Mutating a nanobody against a RelE/ParE family toxin

The target is a type II toxin-antitoxin system RelE/ParE family toxin from Mycobacteriales.

Target sequence: MTGERVVLSPSVDEWLRAAKESAQLREKFKKAQKAIRMMREVGPTYPSFRTHQMQHLKGPGDVPIWNSYVENNTPQAWRMYWVRRDDGAVQIVSIGPHDHEPGAQPPA

Starting nanobody, numbered sequentially along the chain: QLQLVESGGGLVQPGGSLRLSCAASGFTSSGYYMAWVRQPHGKGLEYIATIEVKTGATWYSDSVKGRFTISRDNAKNTLYLQMNSLKPEDTAMYYCARLRGFVPRGPGDYKGQGTQVTVSS

Backbone model:
């Protein structure tokens, strides 16, 4: 396995549970699930992710934030934002458009 | 009403230790991050330690990693910073902060009035 151990922040986990039951979010839910699976199985280098470090956006303590796309070729394409934990895991802290606040409902 | 009150600062010699406390009131813990932020005199803010309240996950700046430990007592709604192996470079005003999201953003983030830490021979 060349992928990553993935941890979801509570806001992401809560969103996934709600999105699973939402007709409006069904496609985003499926794309998010696939993205999380590919992070676990392949890791950040999975080509569709187009993974890059955010240049002007840092987490608390100046922790680097990474951006991996969960969809491509759409307006306002959704991303997953993640950080590297000290134990080496990838923690996904947000899913949605750029600057989406963790815990907030993503736009439909 | 949200209130954050820091305490525990003071004068300490290099190599010493201090424990800062932050009493928090006026909000529930779920879905938030708490942080310690410091500002040396005449300089910008540095976010040095962060905890995700629900999970207990922590992040540290390289400047304090291995020396400082953030923790929280959920029953008392109190945030702590254990500072060991203090250096003169750690001299700063220390603030406790509540962050609405993982990325510090303007409106909705809140910090207290601060407690001074001075590390000097």
């Amino acid at each position: 396995m060349t992928g990553e151990r993935v941890v979801l922040s509570p806001s992401v986990d809560e969103w996934l549970r709600a999105a699973k039951e939402s007709a409006q979010l069904r496609e985003k839910f499926k794309k998010a699930q696939k993205a999380i699976r590919m992070m676990r199985e392949v890791g950040p280098t999975y080509p569709s992710f187009r993974t890059h470090q955010m240049q002007h956006l840092k987490g608390p303590g100046d922790v680097p934030i990474w951006n991996s796309y969960v969809e491509n070729n759409t307006p306002q394409a959704w991303r997953m934002y993640w950080v590297r934990r000290d134990d080496g895991a990838v923690q996904i802290v947000s899913i949605g458009p750029h600057d989406h606040e963790p815990g907030a409902q993503p736009p439909a | 009403q949200l209130q954050l009150v820091e305490s525990g600062g003071g004068l300490v010699q290099p190599g010493g230790s201090l424990r800062l406390s932050c009493a928090a009131s006026g909000f529930t813990s779920s879905g938030y991050y708490m942080a310690w932020v410091r500002q040396p005199h005449g300089k910008g803010l540095e976010y040095i330690a962060t905890i995700e309240v629900k999970t207990g996950a922590t992040w540290y700046s390289d400047s304090v990693k291995g020396r400082f430990t953030i923790s929280r007592d959920n029953a008392k709604n109190t945030l702590y910073l254990q500072m060991n192996s203090l250096k003169p470079e750690d001299t700063a005003m220390y603030y406790c902060a509540r962050l609405r999201g993982f990325v510090p953003r303007g409106p909705g983030d809140y910090k207290g009035q601060g407690t001074q830490v001075t590390v000097s021979s």

Every structure and every effect on binding described here is computed by a predictive model, and none is measured.

The first candidate carries F102Y in the nanobody's CDR3 and is predicted to bind worse than the starting design, which remains the incumbent, meaning the best design so far. Tyrosine adds a polar hydroxyl to the tip of the phenyl ring. Neither version is placed reliably on the toxin, so no particular contact can be blamed.

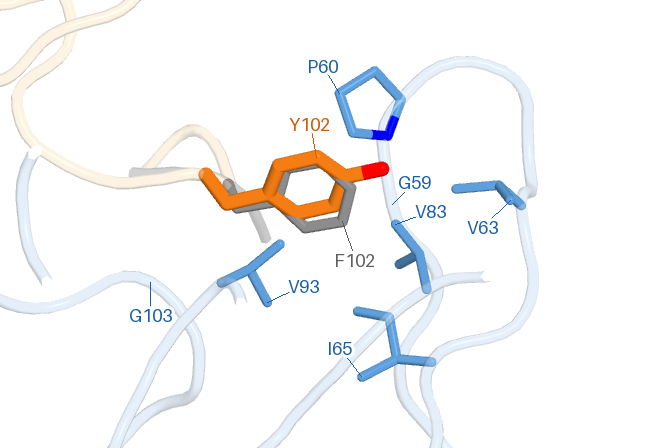
F102Y, with the old side chain in gray, the new one in orange, and target residues including Pro60, Val63, Ile65 and Val83 in blue. In every panel, a dashed line is a polar contact in that particular model; the description keeps to bonds found in a majority of the models.

With E52M in CDR2, the modelled interface deteriorates. Methionine keeps a long, flexible side chain but replaces the carboxylate with a nonpolar thioether. Losing the charge or its hydrogen-bonding ability may be the cost, although the binding mode is uncertain both before and after.

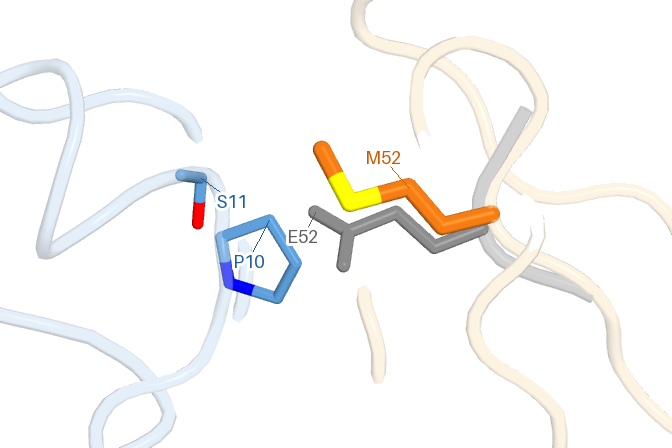
E52M near target Pro10 and Ser11, with the old binder laid onto the new pose.

Pairing P104V in CDR3 with R105L in the adjoining framework is disfavored by the calculation. The pair removes a proline's backbone restraint and a positive charge, leaving two aliphatic side chains at the end of the loop. There are no dependable contacts to compare, and either mutation could be responsible.

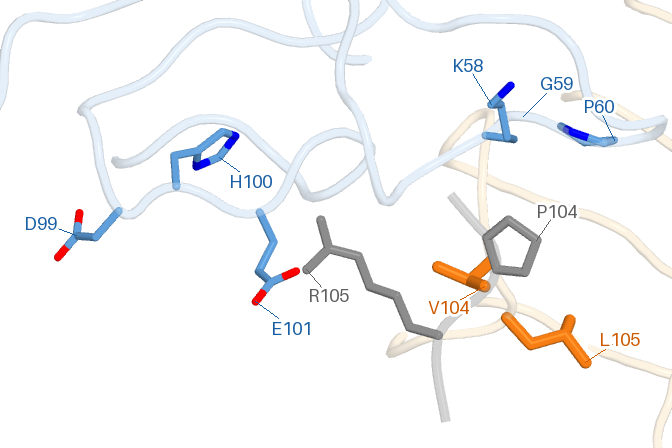
P104V and R105L with target residues including Lys58, Pro60, Asp99 and Glu101.

Next come E52Y in CDR2 and P104Y in CDR3, a combination predicted to be damaging. Each loop has to accommodate a bulky phenol, in place of an acid in one and a compact, rigid residue in the other. The complex remains poorly defined, and the two effects cannot be separated.

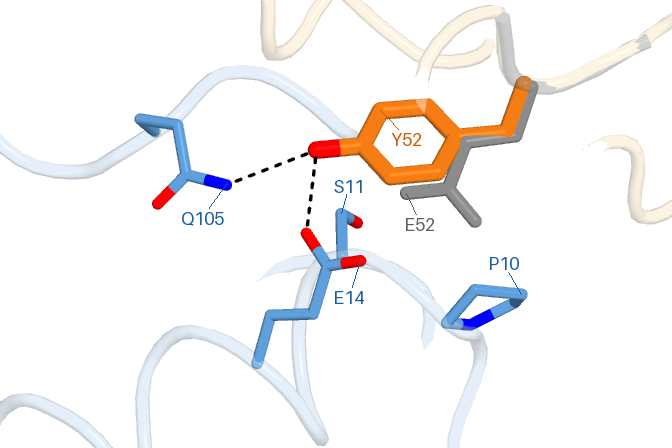
E52Y with target Pro10, Ser11, Glu14 and Gln105, the old binder superimposed on the new pose.

F102R is predicted to bind worse than the incumbent. A flat hydrophobic ring in CDR3 becomes a flexible, positively charged chain that is costly to bury. Together with F102Y, this suggests that added polarity is unwelcome at binder position 102, an inference from chemistry alone because the placement is unreliable.

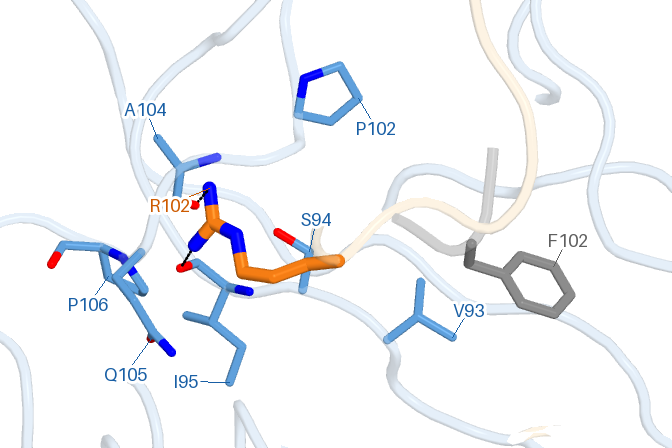
F102R with target residues including Val93, Ile95 and Pro102, the old binder overlaid on the new pose.

E52Q is disfavored by the calculation. Glutamine has nearly the shape of glutamate and still forms hydrogen bonds, but it is neutral. Since methionine also fares worse, the carboxylate may be what matters at this CDR2 position, though neither structure is certain enough to identify a partner for it.

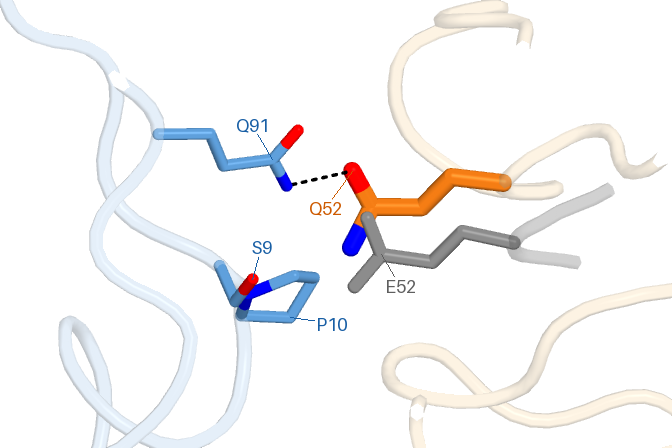
E52Q beside target Ser9, Pro10 and Gln91.

When F102L and V103Y are made together in CDR3, the modelled interface deteriorates. Position 102 stays hydrophobic but loses its ring, while its neighbor gains one. Shifting the aromatic group along the loop in this way appears to be a poor substitute, but no trustworthy geometry shows why.

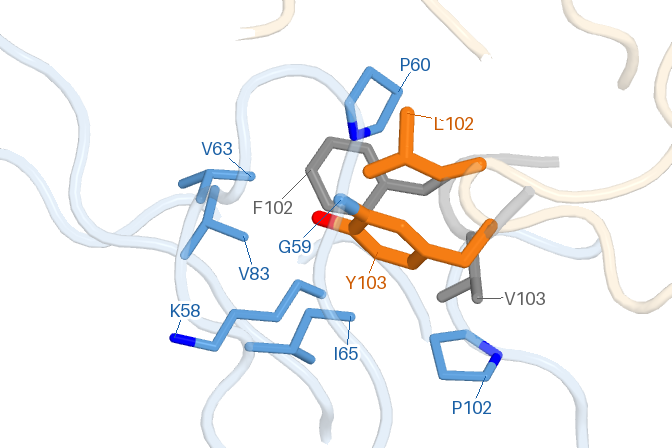
F102L and V103Y with target residues including Lys58, Pro60, Ile65 and Val83.

The candidate combining F102Y and V103E is predicted to bind worse. It makes two adjacent hydrophobic CDR3 residues more polar, and its position on the toxin is unresolved. F102Y is already unfavorable alone, so the most one can conclude is that the binder's Glu103 does not rescue it.

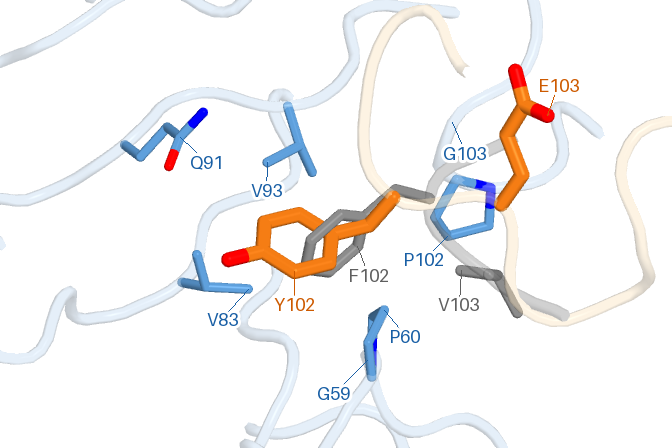
F102Y and V103E with target residues including Pro60, Val83, Gln91 and Val93.

T50F in CDR2 is predicted to be tolerated, leaving things about level, and the incumbent keeps Thr50. Exchanging a small hydroxyl-bearing residue for a phenyl ring at no apparent cost suggests some room here. The extra hydrophobic surface does not settle the nanobody into a definite orientation, however.

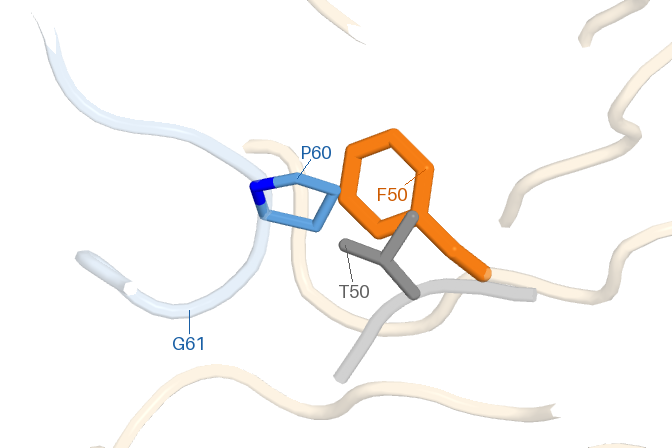
T50F next to target Pro60 and Gly61.

Back in CDR3, F102S is disfavored by the calculation. Serine removes most of the side chain's nonpolar surface. Contacts still cannot be assigned, but tyrosine, arginine and serine each fare worse as single mutations, which points to a preference for a sizeable, purely hydrophobic group.

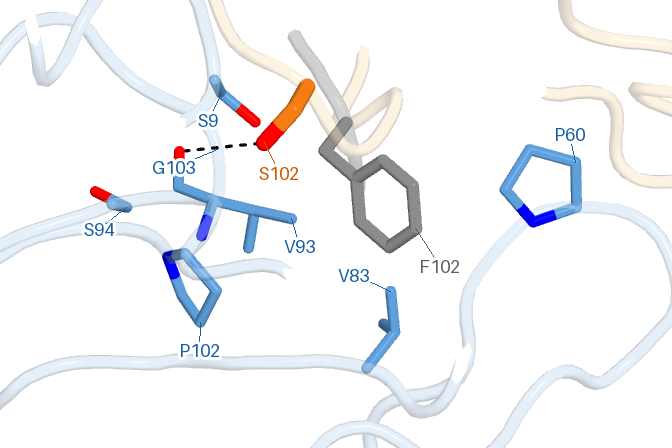
F102S with target residues including Ser9, Pro60, Val83 and Val93.

R100A with V103Y, both in CDR3, is predicted to be damaging. One strips away a long cationic side chain and the other enlarges a small branched one. V103Y is again part of a candidate that loses ground, but each time it comes with a second mutation and an uncertain placement, so the tyrosine cannot be singled out.

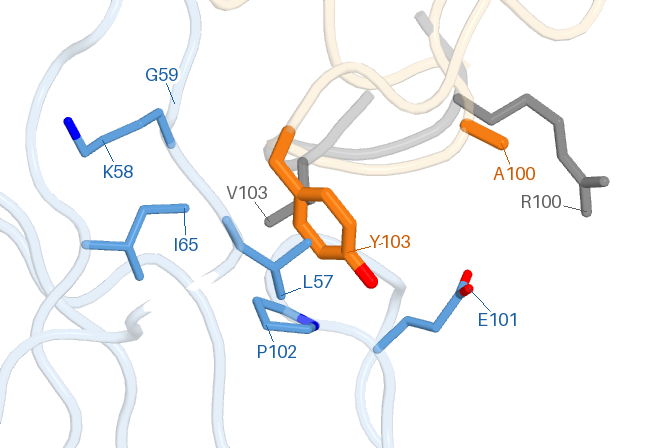
R100A and V103Y with target residues including Leu57, Lys58, Ile65 and Glu101.

With T50D, the modelled interface deteriorates. This CDR2 position accepts phenylalanine but not a small acid, which would fit a sheltered site where a charge loses water without gaining a partner. The structures are too ambiguous to confirm that reading.

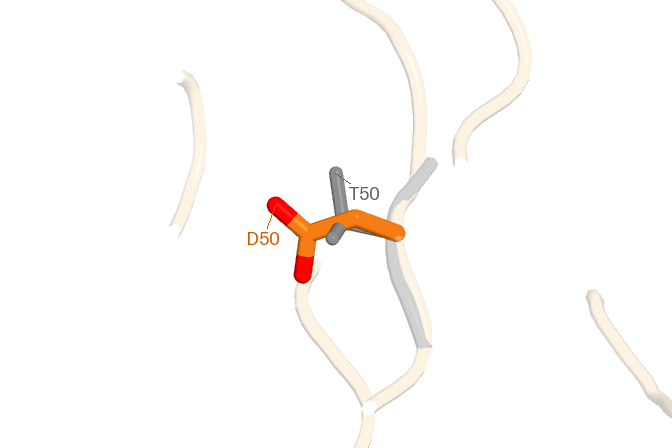
T50D with the old binder laid onto the new pose and no target residue close enough to draw.

A candidate with W59R in CDR2 and F102W in CDR3 is predicted to bind worse. One loop trades a broad indole ring for a charged chain, while the other takes on an indole in place of a smaller phenyl. Lost hydrophobic surface or added bulk could each be the cause, and without a settled binding mode there is no telling which.

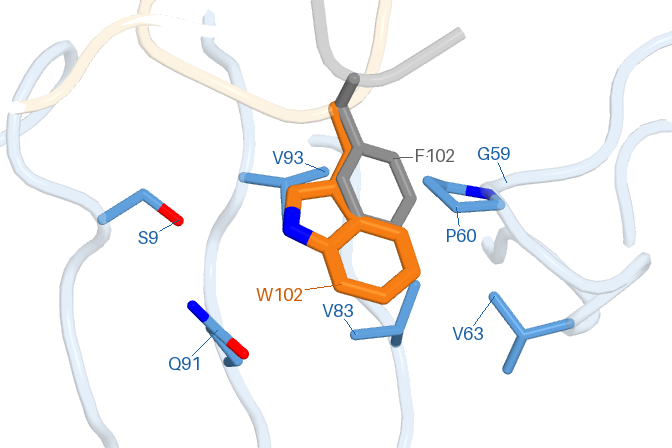
F102W with target residues including Pro60, Val63, Val83 and Gln91.

V53Q in CDR2 is predicted to bind better, and this candidate replaces the starting design as the incumbent. The nanobody now has an interpretable position on the toxin, yet its Gln53 makes no consistent contact with the target, so direct contacts do not explain the gain. Replacing a beta-branched hydrophobic residue with a flexible polar one may suit an exposed position or let the loop adopt a different shape.

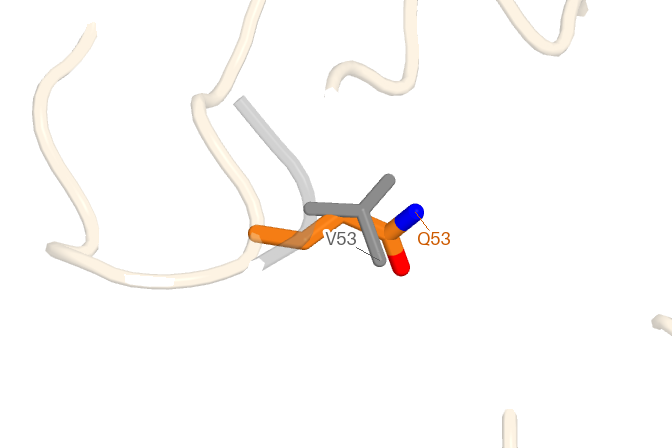
V53Q, with no target residue near enough to be drawn.

Adding F102W in CDR3 and P107H in the framework is predicted to be damaging, and neither is kept. In the incumbent, the binder's Phe102 nestles against target Gly59, Pro60, Val63, Ile65, Val83 and Val93, and its backbone hydrogen-bonds to that of target Gly103. The binder's Pro107 only grazes target Glu101. After the mutations, the nanobody no longer has a reliable placement. The patch around Phe102 is nonpolar, which fits the earlier results with polar replacements, and tryptophan may be too large for it. Still, the loss of proline's rigidity could also contribute.

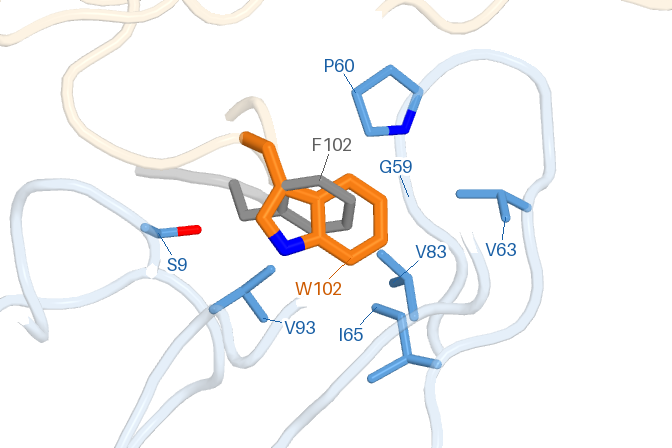
F102W with target residues including Gly59, Pro60, Val63, Ile65 and Val83.

With A57G in CDR2, the modelled interface improves greatly, and the new incumbent carries both V53Q and A57G. Alanine and glycine alike merely brush target Arg85, but the nanobody shifts on the toxin. Its Tyr47 comes to rest on target Pro60, and its Thr55 gains packing against target Val7 and a backbone hydrogen bond to target Arg85. In exchange, binder Glu52 loses a hydrogen bond to target Gln91, binder Lys54 loses a salt bridge with target Asp13, and binder Phe102 gives up its backbone bond to target Gly103. Glycine reaches backbone angles that are strained for alanine, so it plausibly lets the CDR2 turn relax into a fit worth more than the polar contacts it gives up.

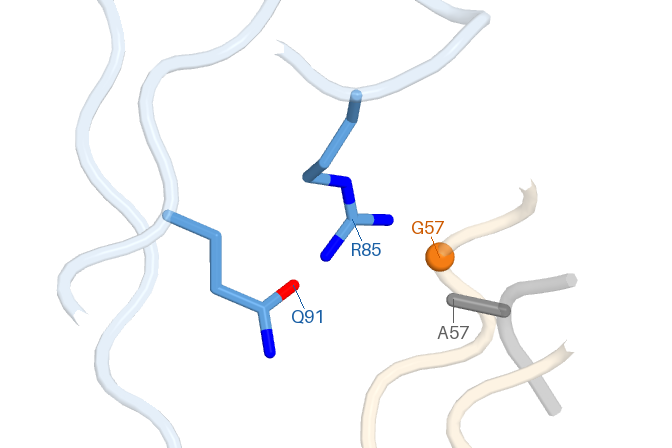
A57G near target Arg85 and Gln91.

Y32L in CDR1 together with E52D in CDR2 is favored by the calculation, and both join the incumbent. Binder position 32 has no lasting contact with the toxin as either tyrosine or leucine. At position 52, the glutamate lies against target Pro10, whereas the aspartate hydrogen-bonds to target Gln91, and the binder's Thr55 picks up a hydrogen bond to the same glutamine. Aspartate keeps the carboxylate that methionine, tyrosine and glutamine lack, and being one methylene shorter it may present that group at a better distance from the target amide. That makes E52D the easier mutation to rationalize, but an indirect effect of Y32L cannot be excluded, so the gain belongs to the pair.

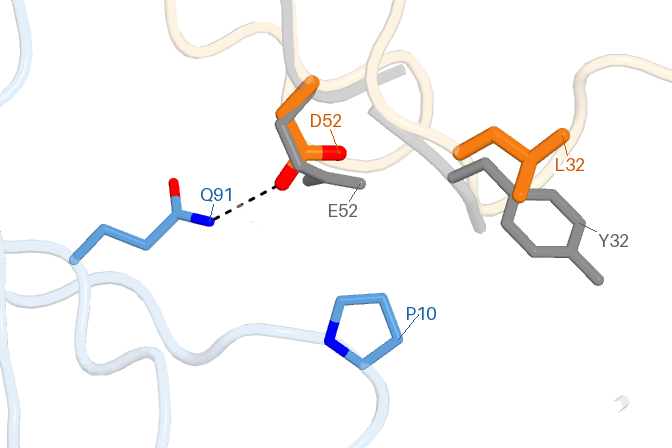
E52D and Y32L with target Pro10 and Gln91.

The candidate with G31K in CDR1 and F102D in CDR3 is predicted to bind far worse, and the incumbent stands. The binder's Gly31 has no regular partner on the toxin, while its Phe102 presses against target Gly59, Pro60, Val63, Ile65 and Val83. With both replaced, the complex loses its defined arrangement. Aspartate would cover much less of that hydrophobic patch and put a charge among side chains unable to compensate it. This is a plausible cause, although the lysine also adds charge and removes a flexible glycine, and its share is unknown.

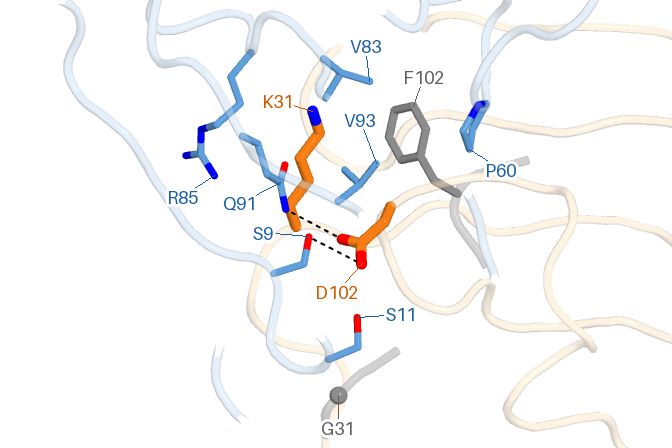
F102D and G31K with target residues including Pro60, Val83, Arg85 and Val93.

G101S in CDR3 leaves the modelled interface about as good as before, so the incumbent retains Gly101. The glycine only skims target Gly103, and the serine sits more fully against it. Elsewhere, though, the hydrogen bond from binder Thr55 to target Arg85 disappears. There seems to be room for a small side chain here, with the extra packing perhaps offset by the lost bond.

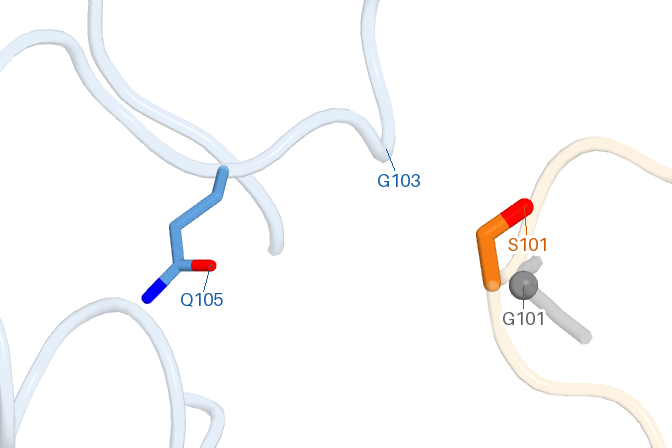
G101S beside target Gly103 and Gln105.

The best design overall carries Y32L, E52D, V53Q and A57G. It is predicted to bind far better than the starting nanobody, and its interface is modelled with confidence.

Final sequence: QLQLVESGGGLVQPGGSLRLSCAASGFTSSGLYMAWVRQPHGKGLEYIATIDQKTGGTWYSDSVKGRFTISRDNAKNTLYLQMNSLKPEDTAMYYCARLRGFVPRGPGDYKGQGTQVTVSS

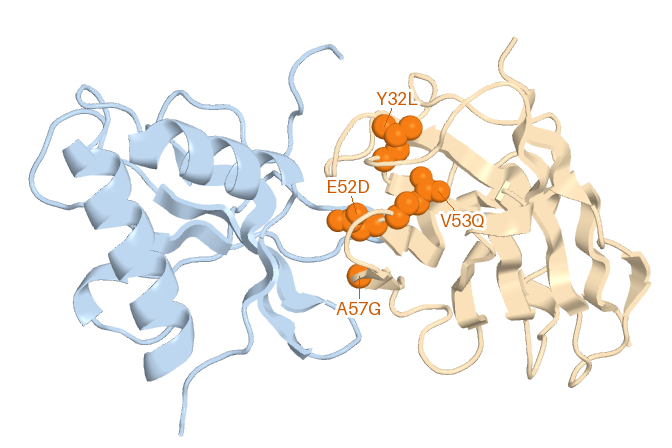
The whole final complex, with the target in pale blue, the binder in pale orange and the side chains that differ from the start as orange spheres.

Against this toxin, the predictions favor a binder that covers the nonpolar surface formed by target Gly59, Pro60, Val63, Ile65 and Val83. The binder's Phe102 touches all five, and every candidate that replaces it fares worse. Target Pro60 is further enclosed by binder Tyr47, Thr50, Leu99 and Pro104, so uncharged side chains with nonpolar surface appear to suit that region. Binder Tyr47 also makes a main-chain hydrogen bond with target Gly61, against which binder Ser61 rests.

The other half of the modelled interface is CDR2 lying along the target's strands. The broad ring of binder Trp59 spans target Val63, Val83, Arg85 and Gln91 and hydrogen-bonds to the backbone of target Arg84. Short polar side chains do the rest of the side-chain bonding, with binder Asp52 and Thr55 both engaging target Gln91, and Thr55 also reaching target Arg85. Binder Thr58 pairs its backbone with that of target Asp86, binder Tyr60 leans on the same aspartate, and binder Lys54 lies against target Pro10.

The calculations therefore favor phenylalanine at binder position 102, an acid at 52, glutamine at 53 and glycine at 57, the last two probably acting through the loop itself, since they hardly touch the target. Keeping Trp59 and Pro104 looks prudent, although each is only replaced alongside another mutation. The changes they argue against are polar or charged residues at 102, an acid at 50 and neutral replacements for the carboxylate at 52.